The target was the magnesium and cobalt transport protein CorA from an unclassified Paenibacillus, or possibly one domain of it, and the binder was an antibody Fv.

Target sequence: MSELSPKERLYWLMELLIRKEIETSKFCDEFYQTYEHDLNEDLSDIEKTLFMEISHKGSRFSEFHEDHLQYPGVYVTDLDIRSLVLDSWTKLKGR

Starting Fv: VH: EVQLVESGGGLIQPGGSLRLSCAASGLSLSNNGMSWVRQAPGKGLEWVSVLQRSGYTYYAGSVKGRFTISRDNSKNTLYLQMNSLRAEDTAVYYCARTMRFGFFDVWGQGTTVTVSS VL: DIQMTQSPSSLSASVGDRVTITCRASQSISDWLNWYQQKPGKAPKLLIYAASYLQSGVPSRFSGSGSGTDFTLTISSLQPEDFATYYCQQGYNGSDLTFGPGTKVDIK

The site combined a helical surface, including target D29, E30, Q33, H37 and H56, with loop residues such as F61, F64, Y71 and V74. Numbering runs sequentially along each chain and follows no antibody scheme. All structures and effects were computed by comparing predicted complexes, and none was measured. Each design was made from the best one so far, called the parent, and compared with it.

Heavy-chain Y56->H changed a CDR-H2 tyrosine that hydrogen-bonded to target E30 and lay against E30 and Q33. This was predicted to destabilize the complex. Histidine kept only the Q33 contact, probably because its shorter side chain could not reach the carboxylate as the tyrosine hydroxyl had.

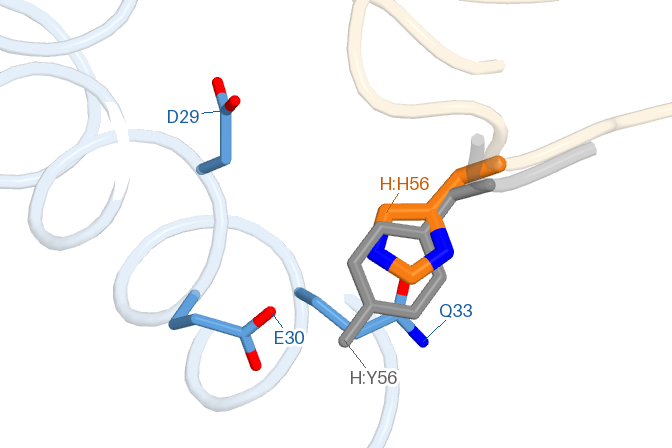
Heavy-chain Y56->H near target D29, E30 and Q33, with the old side chain gray, the new one orange and target residues blue. In every panel, a dashed line is a polar contact in that particular model; the text goes by what most predictions agree on, which may be fewer bonds.

Light-chain S95->Y altered a CDR-L3 serine that hydrogen-bonded to target H37 and, through its backbone, to target Y32. The complex was predicted to be less stable. Tyrosine rested against the same residues without bonding to them, which suggests that added bulk was a poor substitute for a small, well-placed hydroxyl.

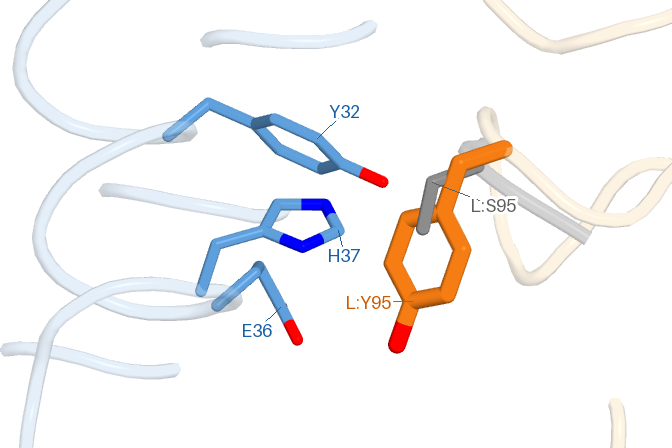
Light-chain S95->Y with target Y32, E36 and H37.

The next design combined heavy-chain R100->Y + heavy-chain D105->L + light-chain W32->Q. In CDR-H3, R100 had formed a salt bridge with target D29 and hydrogen bonds to S25 and the F61 backbone, while D105 had bonded to target Y71. In CDR-L1, W32 had covered target S59 and R60. The predicted destabilization was large, and the Fv could not be placed on the target with confidence. Losing polar anchors and a broad ring at once may have been too much, but their effects could not be separated.

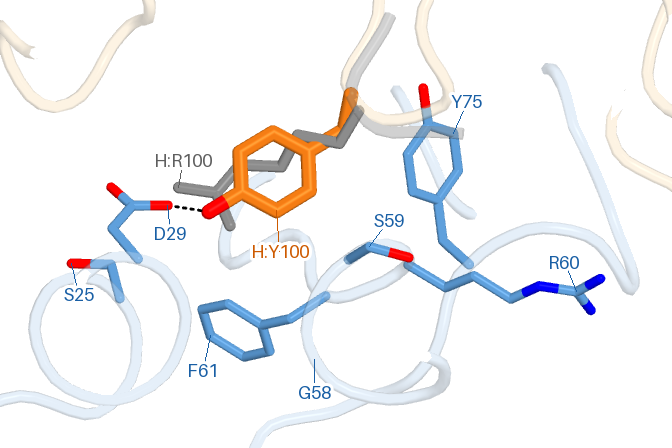
Heavy-chain R100->Y with target S25, D29, G58 to F61 and Y75.

Light-chain W32->Y, on its own, put another aromatic residue in place of the tryptophan over target S59 and R60. It was predicted to stabilize the complex, and this design became the parent. The tyrosine hydrogen-bonded to target S59 and the H56 backbone, and heavy-chain F101 gained a backbone bond to S59, although light-chain Q55 lost its bond to target Y71. A ring tipped with a hydroxyl probably suited this polar patch better than the larger indole.

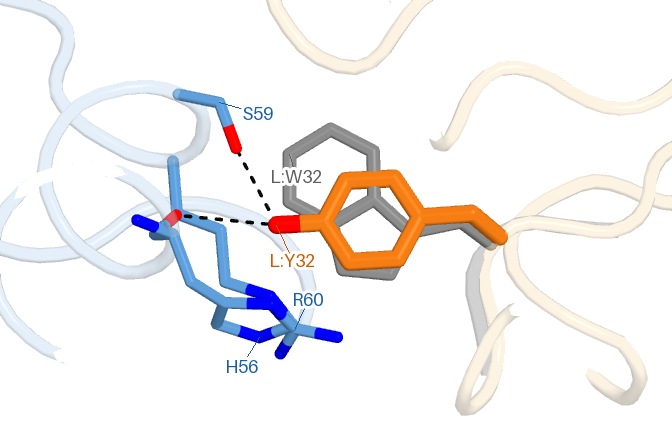
Light-chain W32->Y with target H56, S59 and R60.

Light-chain S30->G removed a CDR-L1 side chain that had no lasting contact with the target. Predicted stability was essentially unchanged, and the parent was kept. Glycine made no contact either, as expected for a position outside the interface, though nearby light-chain Y32 now touched target R60.

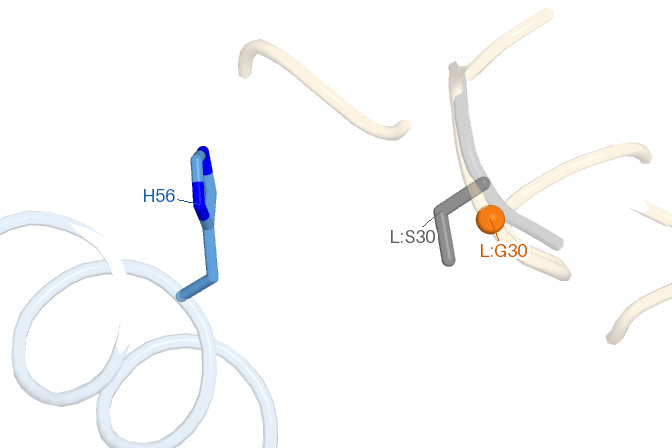
Light-chain S30->G near target H56.

In heavy-chain F101->A + heavy-chain G102->I + light-chain S95->F, the CDR-H3 phenylalanine had touched target R60 and V74 and made a backbone bond to S59. The glycine had no steady contact, and the serine had bonded to target Y32 and H37. Together the changes were predicted to destabilize the complex. A101 lost contact, I102 reached target R60, and F95 lay against target E36 and H37 without hydrogen bonds. That last loss echoed S95->Y, but the heavy-chain changes may also have contributed.

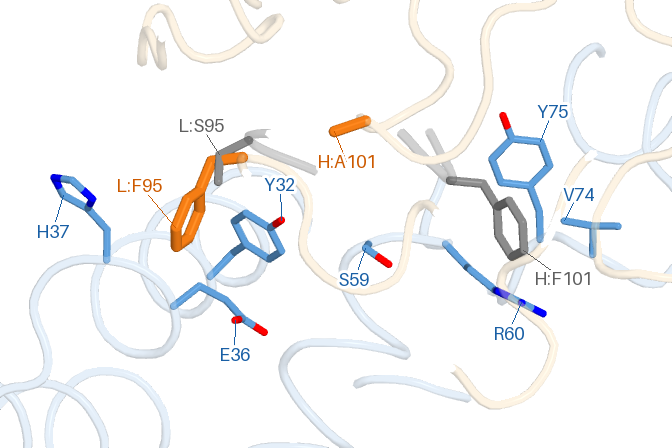
Light-chain S95->F and heavy-chain F101->A with target Y32, E36, H37, S59, R60, V74 and Y75.

Three heavy-chain changes came together in M34->I + Q52->K + F101->P. M34 in CDR-H1 had no steady contact, Q52 in CDR-H2 only grazed target Y32, and F101 still met target S59, R60 and V74. The prediction was a more stable complex, so all three were carried forward. I34 and K52 engaged the target no more than their predecessors had, P101 sat against target S59, and heavy-chain R100 gained a backbone bond to target Y75. Light-chain Y32 gave up its S59 bond but touched target R60. Proline may have held CDR-H3 in a useful shape, although no change was tested alone.

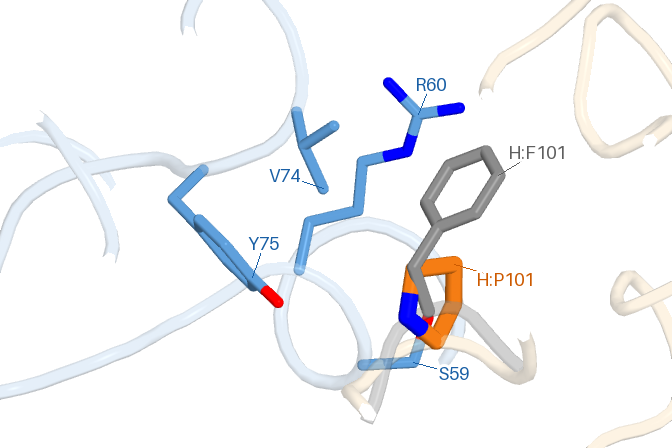
Heavy-chain F101->P with target S59, R60, V74 and Y75.

Heavy-chain F103->P placed a proline further along CDR-H3, where phenylalanine had leaned on target Y71. This was predicted to destabilize the complex greatly. P103 made no steady contact, and heavy-chain P101 shifted from target S59 to V74. The likely costs were the lost aromatic contact and a distorted loop.

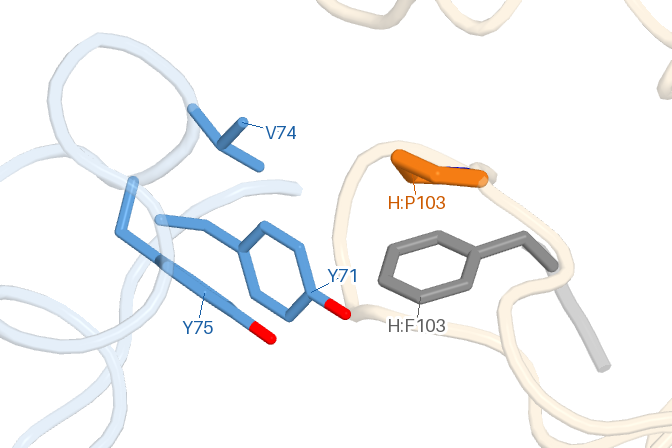
Heavy-chain F103->P with target Y71, V74 and Y75.

Heavy-chain K52->Y + Y58->T changed two CDR-H2 residues. The lysine had only brushed target Y32, whereas the tyrosine had hydrogen-bonded to target Q33 and rested on H37. Predicted stability fell sharply. Neither new residue held on to the target, heavy-chain Y56 lost target E30, and heavy-chain R100 lost its bond to the F61 backbone. Threonine was probably too short to bridge the gap, though the new ring at 52 could also have disturbed the loop.

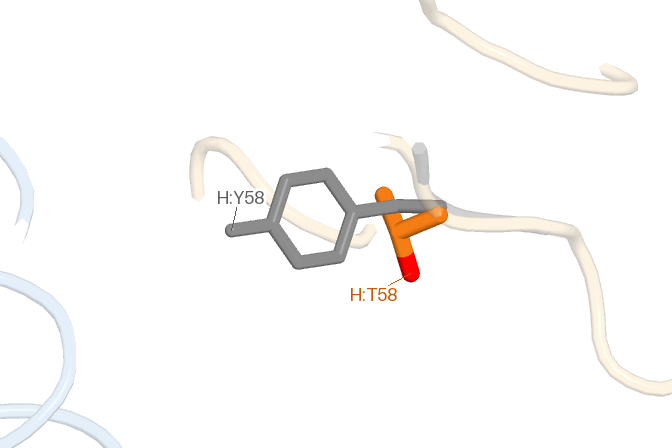
Heavy-chain Y58->T, with the old binder laid onto the new pose and no target residue close enough to draw.

Heavy-chain N31->E + heavy-chain Y58->V + light-chain Y49->H spanned the site. N31 in CDR-H1 had touched target F64, Y58 had held Q33 and H37, and the framework residue Y49 had lain against Y71 and V74. A much less stable complex was predicted. E31 still touched F64, but V58 lost contact and H49 kept only Y71. Heavy-chain R53 gained polar contacts with target S62 and D67, which apparently did not offset the losses elsewhere.

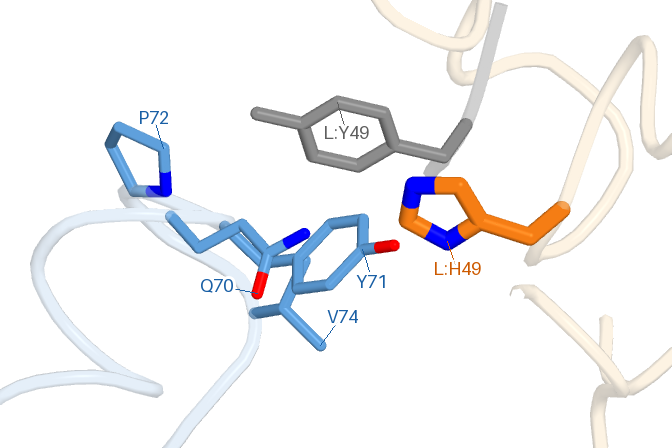
Light-chain Y49->H with target Q70, Y71, P72 and V74.

Heavy-chain Y58->D changed only the tyrosine that met target Q33 and H37. It was predicted to destabilize the complex severely. Aspartate scarcely reached H37, and the bonds from heavy-chain Y56 to target E30, light-chain G94 to target Y32 and light-chain S95 to target H37 disappeared. The long tyrosine side chain thus seemed to support the surrounding interface as well as its own contacts.

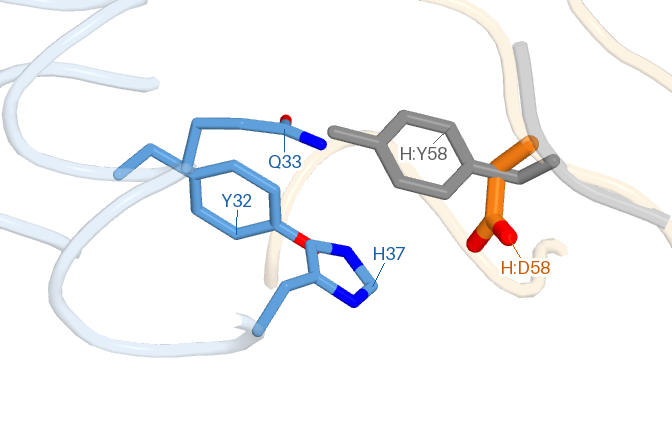
Heavy-chain Y58->D with target Y32, Q33 and H37.

Heavy-chain D105->M replaced the aspartate that touched and hydrogen-bonded to target Y71. The predicted result was a large destabilization. Methionine kept the touch but not the bond, and heavy-chain R100 and P101 drew away from target S59. The carboxylate probably helped fix CDR-H3 against Y71 in a way that a nonpolar side chain could not.

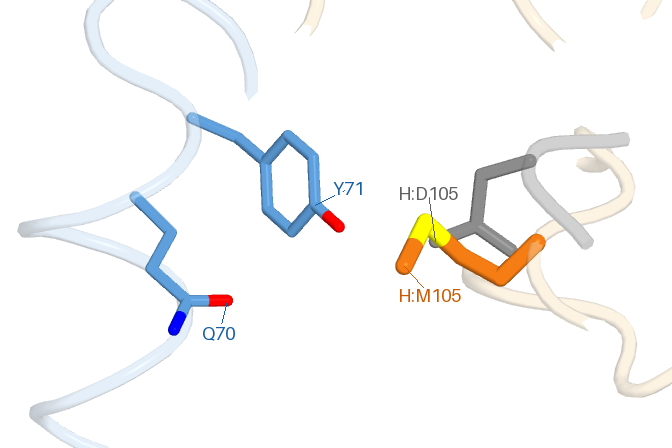
Heavy-chain D105->M with target Q70 and Y71.

Heavy-chain N31->I + R53->S changed two residues that touched target F64, of which the CDR-H2 arginine also formed a salt bridge with target E63. The pair was predicted to stabilize the complex and gave the new parent. I31 stayed against F64, S53 made no steady contact, and heavy-chain F103 extended to target V74, while light-chain Y92 lost its hydrogen bond to target H56. Isoleucine may have been a better partner for the phenyl ring, and an exposed salt bridge can be worth little, but neither change could be credited alone.

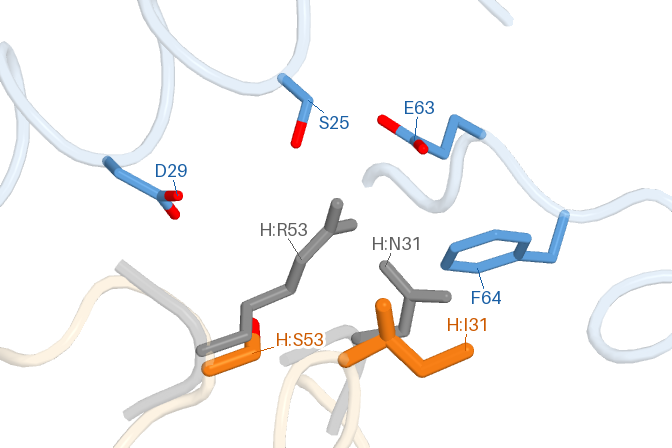
Heavy-chain R53->S and N31->I with target S25, D29, E63 and F64.

Light-chain G94->I added a side chain to a CDR-L3 glycine whose backbone bonded to target Y32. The modelled complex lost stability. Isoleucine kept that bond and also pressed against Y32, and heavy-chain K52 gained a salt bridge with target D29, so the contacts did not explain the result. The loop may have needed the backbone freedom of glycine.

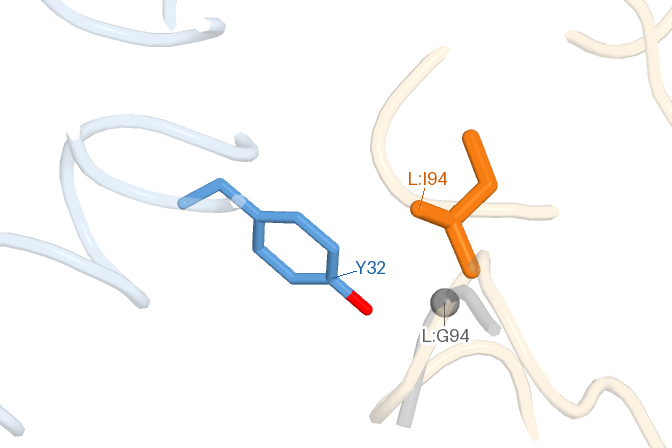
Light-chain G94->I with target Y32.

Heavy-chain Y58->Q + R100->W replaced the tyrosine at target Q33 and H37 and the arginine that bonded to target D29, F61 and Y75. Their predicted effect was strongly destabilizing. Q58 made no steady contact. W100 kept the backbone bond to Y75 and bonded to the target S59 backbone, but could not supply a salt bridge to D29. Heavy-chain S54 and Y56 also lost target D29 and E30, so both changes may have loosened the hold on this acidic patch.

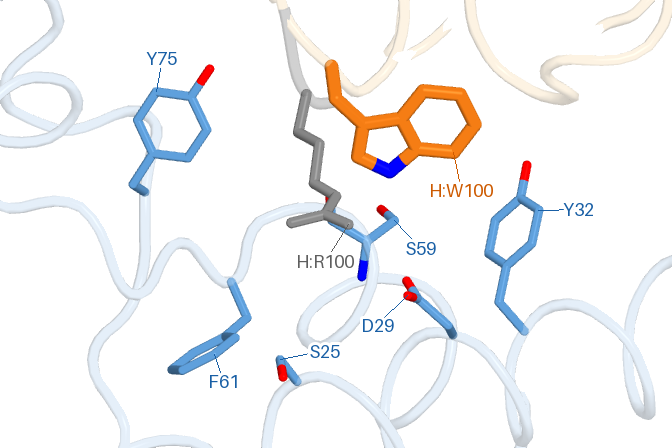
Heavy-chain R100->W with target S25, D29, Y32, S59, F61 and Y75.

In heavy-chain S54->G + heavy-chain Y58->N + light-chain Y92->D, the CDR-H2 serine had touched target D29, Y58 had held Q33 and H37, and the CDR-L3 tyrosine had rested on H56. The complex was predicted to be far less stable. G54 and N58 lost contact, and heavy-chain Y56 left target E30 and Q33. D92 bonded to target Y32 and H37 instead of touching H56, suggesting a shifted pose that did not make up for the disengaged CDR-H2 residues.

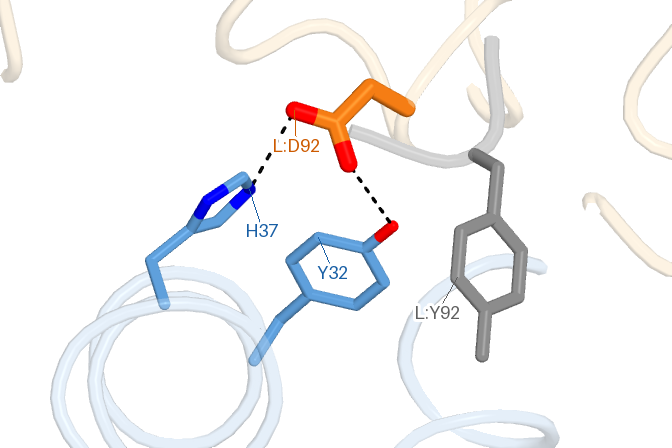
Light-chain Y92->D with target Y32 and H37, the old binder laid onto the new pose.

Light-chain Y92->F removed just the hydroxyl from the ring that rested on target H56. The change was predicted neither to stabilize nor to destabilize the complex appreciably, and it was not kept. Phenylalanine made the same contact, so the ring appeared sufficient in this parent.

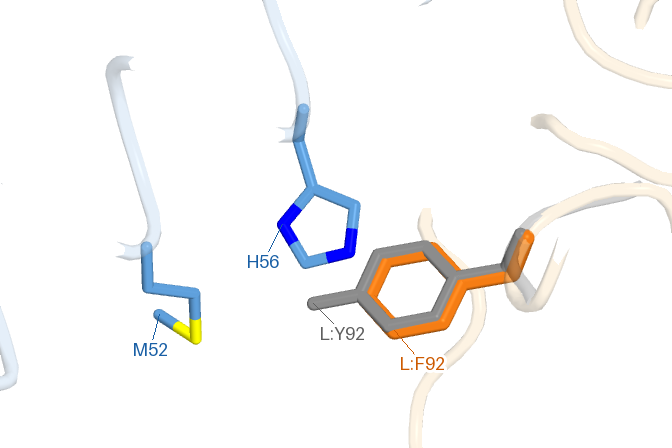
Light-chain Y92->F with target M52 and H56.

Heavy-chain S54->E + heavy-chain Y58->F + light-chain S95->Y changed the residues that met target D29, Q33 and H37, and Y32 and H37, respectively. The combination was predicted to destabilize the complex substantially. E54 put a negative charge beside D29, F58 lacked the hydroxyl to bond with Q33 and hardly reached it, and Y95 traded hydrogen bonds for simple contact with target E36 and H37. Each was a plausible cost, though only S95->Y had been tested alone.

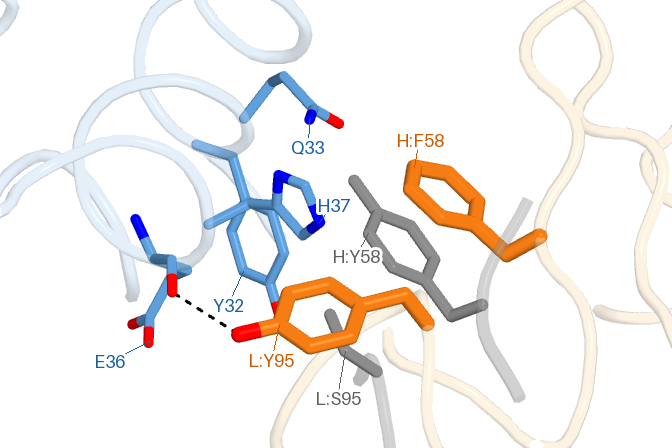
Light-chain S95->Y and heavy-chain Y58->F with target Y32, Q33, E36 and H37.

The best design overall carried light-chain W32->Y and heavy-chain N31->I + M34->I + Q52->K + R53->S + F101->P. It was predicted to form a far more stable complex than the starting Fv, with a confidently modelled interface.

Final Fv: VH: EVQLVESGGGLIQPGGSLRLSCAASGLSLSINGISWVRQAPGKGLEWVSVLKSSGYTYYAGSVKGRFTISRDNSKNTLYLQMNSLRAEDTAVYYCARTMRPGFFDVWGQGTTVTVSS VL: DIQMTQSPSSLSASVGDRVTITCRASQSISDYLNWYQQKPGKAPKLLIYAASYLQSGVPSRFSGSGSGTDFTLTISSLQPEDFATYYCQQGYNGSDLTFGPGTKVDIK

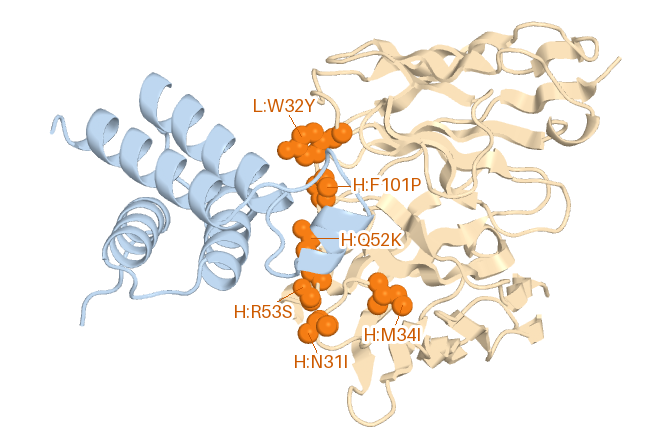
The whole final complex, with the target pale blue, the binder pale orange and side chains that differ from the start as orange spheres.

On the helical surface, the predictions favored tyrosines at heavy-chain 56 and 58, long enough to hydrogen-bond to target E30 and Q33. Every design that replaced Y58 was predicted to be much less stable. They also favored small residues at light-chain 94 and 95, glycine and serine, against target Y32 and H37. Heavy-chain R100 supplied a positive charge for target D29, though it was never changed alone. Near target H56 and R60, tyrosine was preferred to tryptophan at light-chain 32, while tyrosine and phenylalanine served about equally at light-chain 92.

Along the target loops, the predictions favored an aromatic ring at heavy-chain 103 and a hydrogen-bonding carboxylate at heavy-chain 105, both directed at Y71, with light-chain Y49 lying alongside. Heavy-chain I31 against target F64 and P101 against S59 and R60 were supported only as parts of combinations, and the salt bridge to target E63 appeared dispensable. The changes to avoid were shortening the CDR-H2 tyrosines, adding bulk at light-chain 94 or 95, placing proline at heavy-chain 103, making heavy-chain 105 nonpolar and, less certainly, setting a negative charge beside target D29.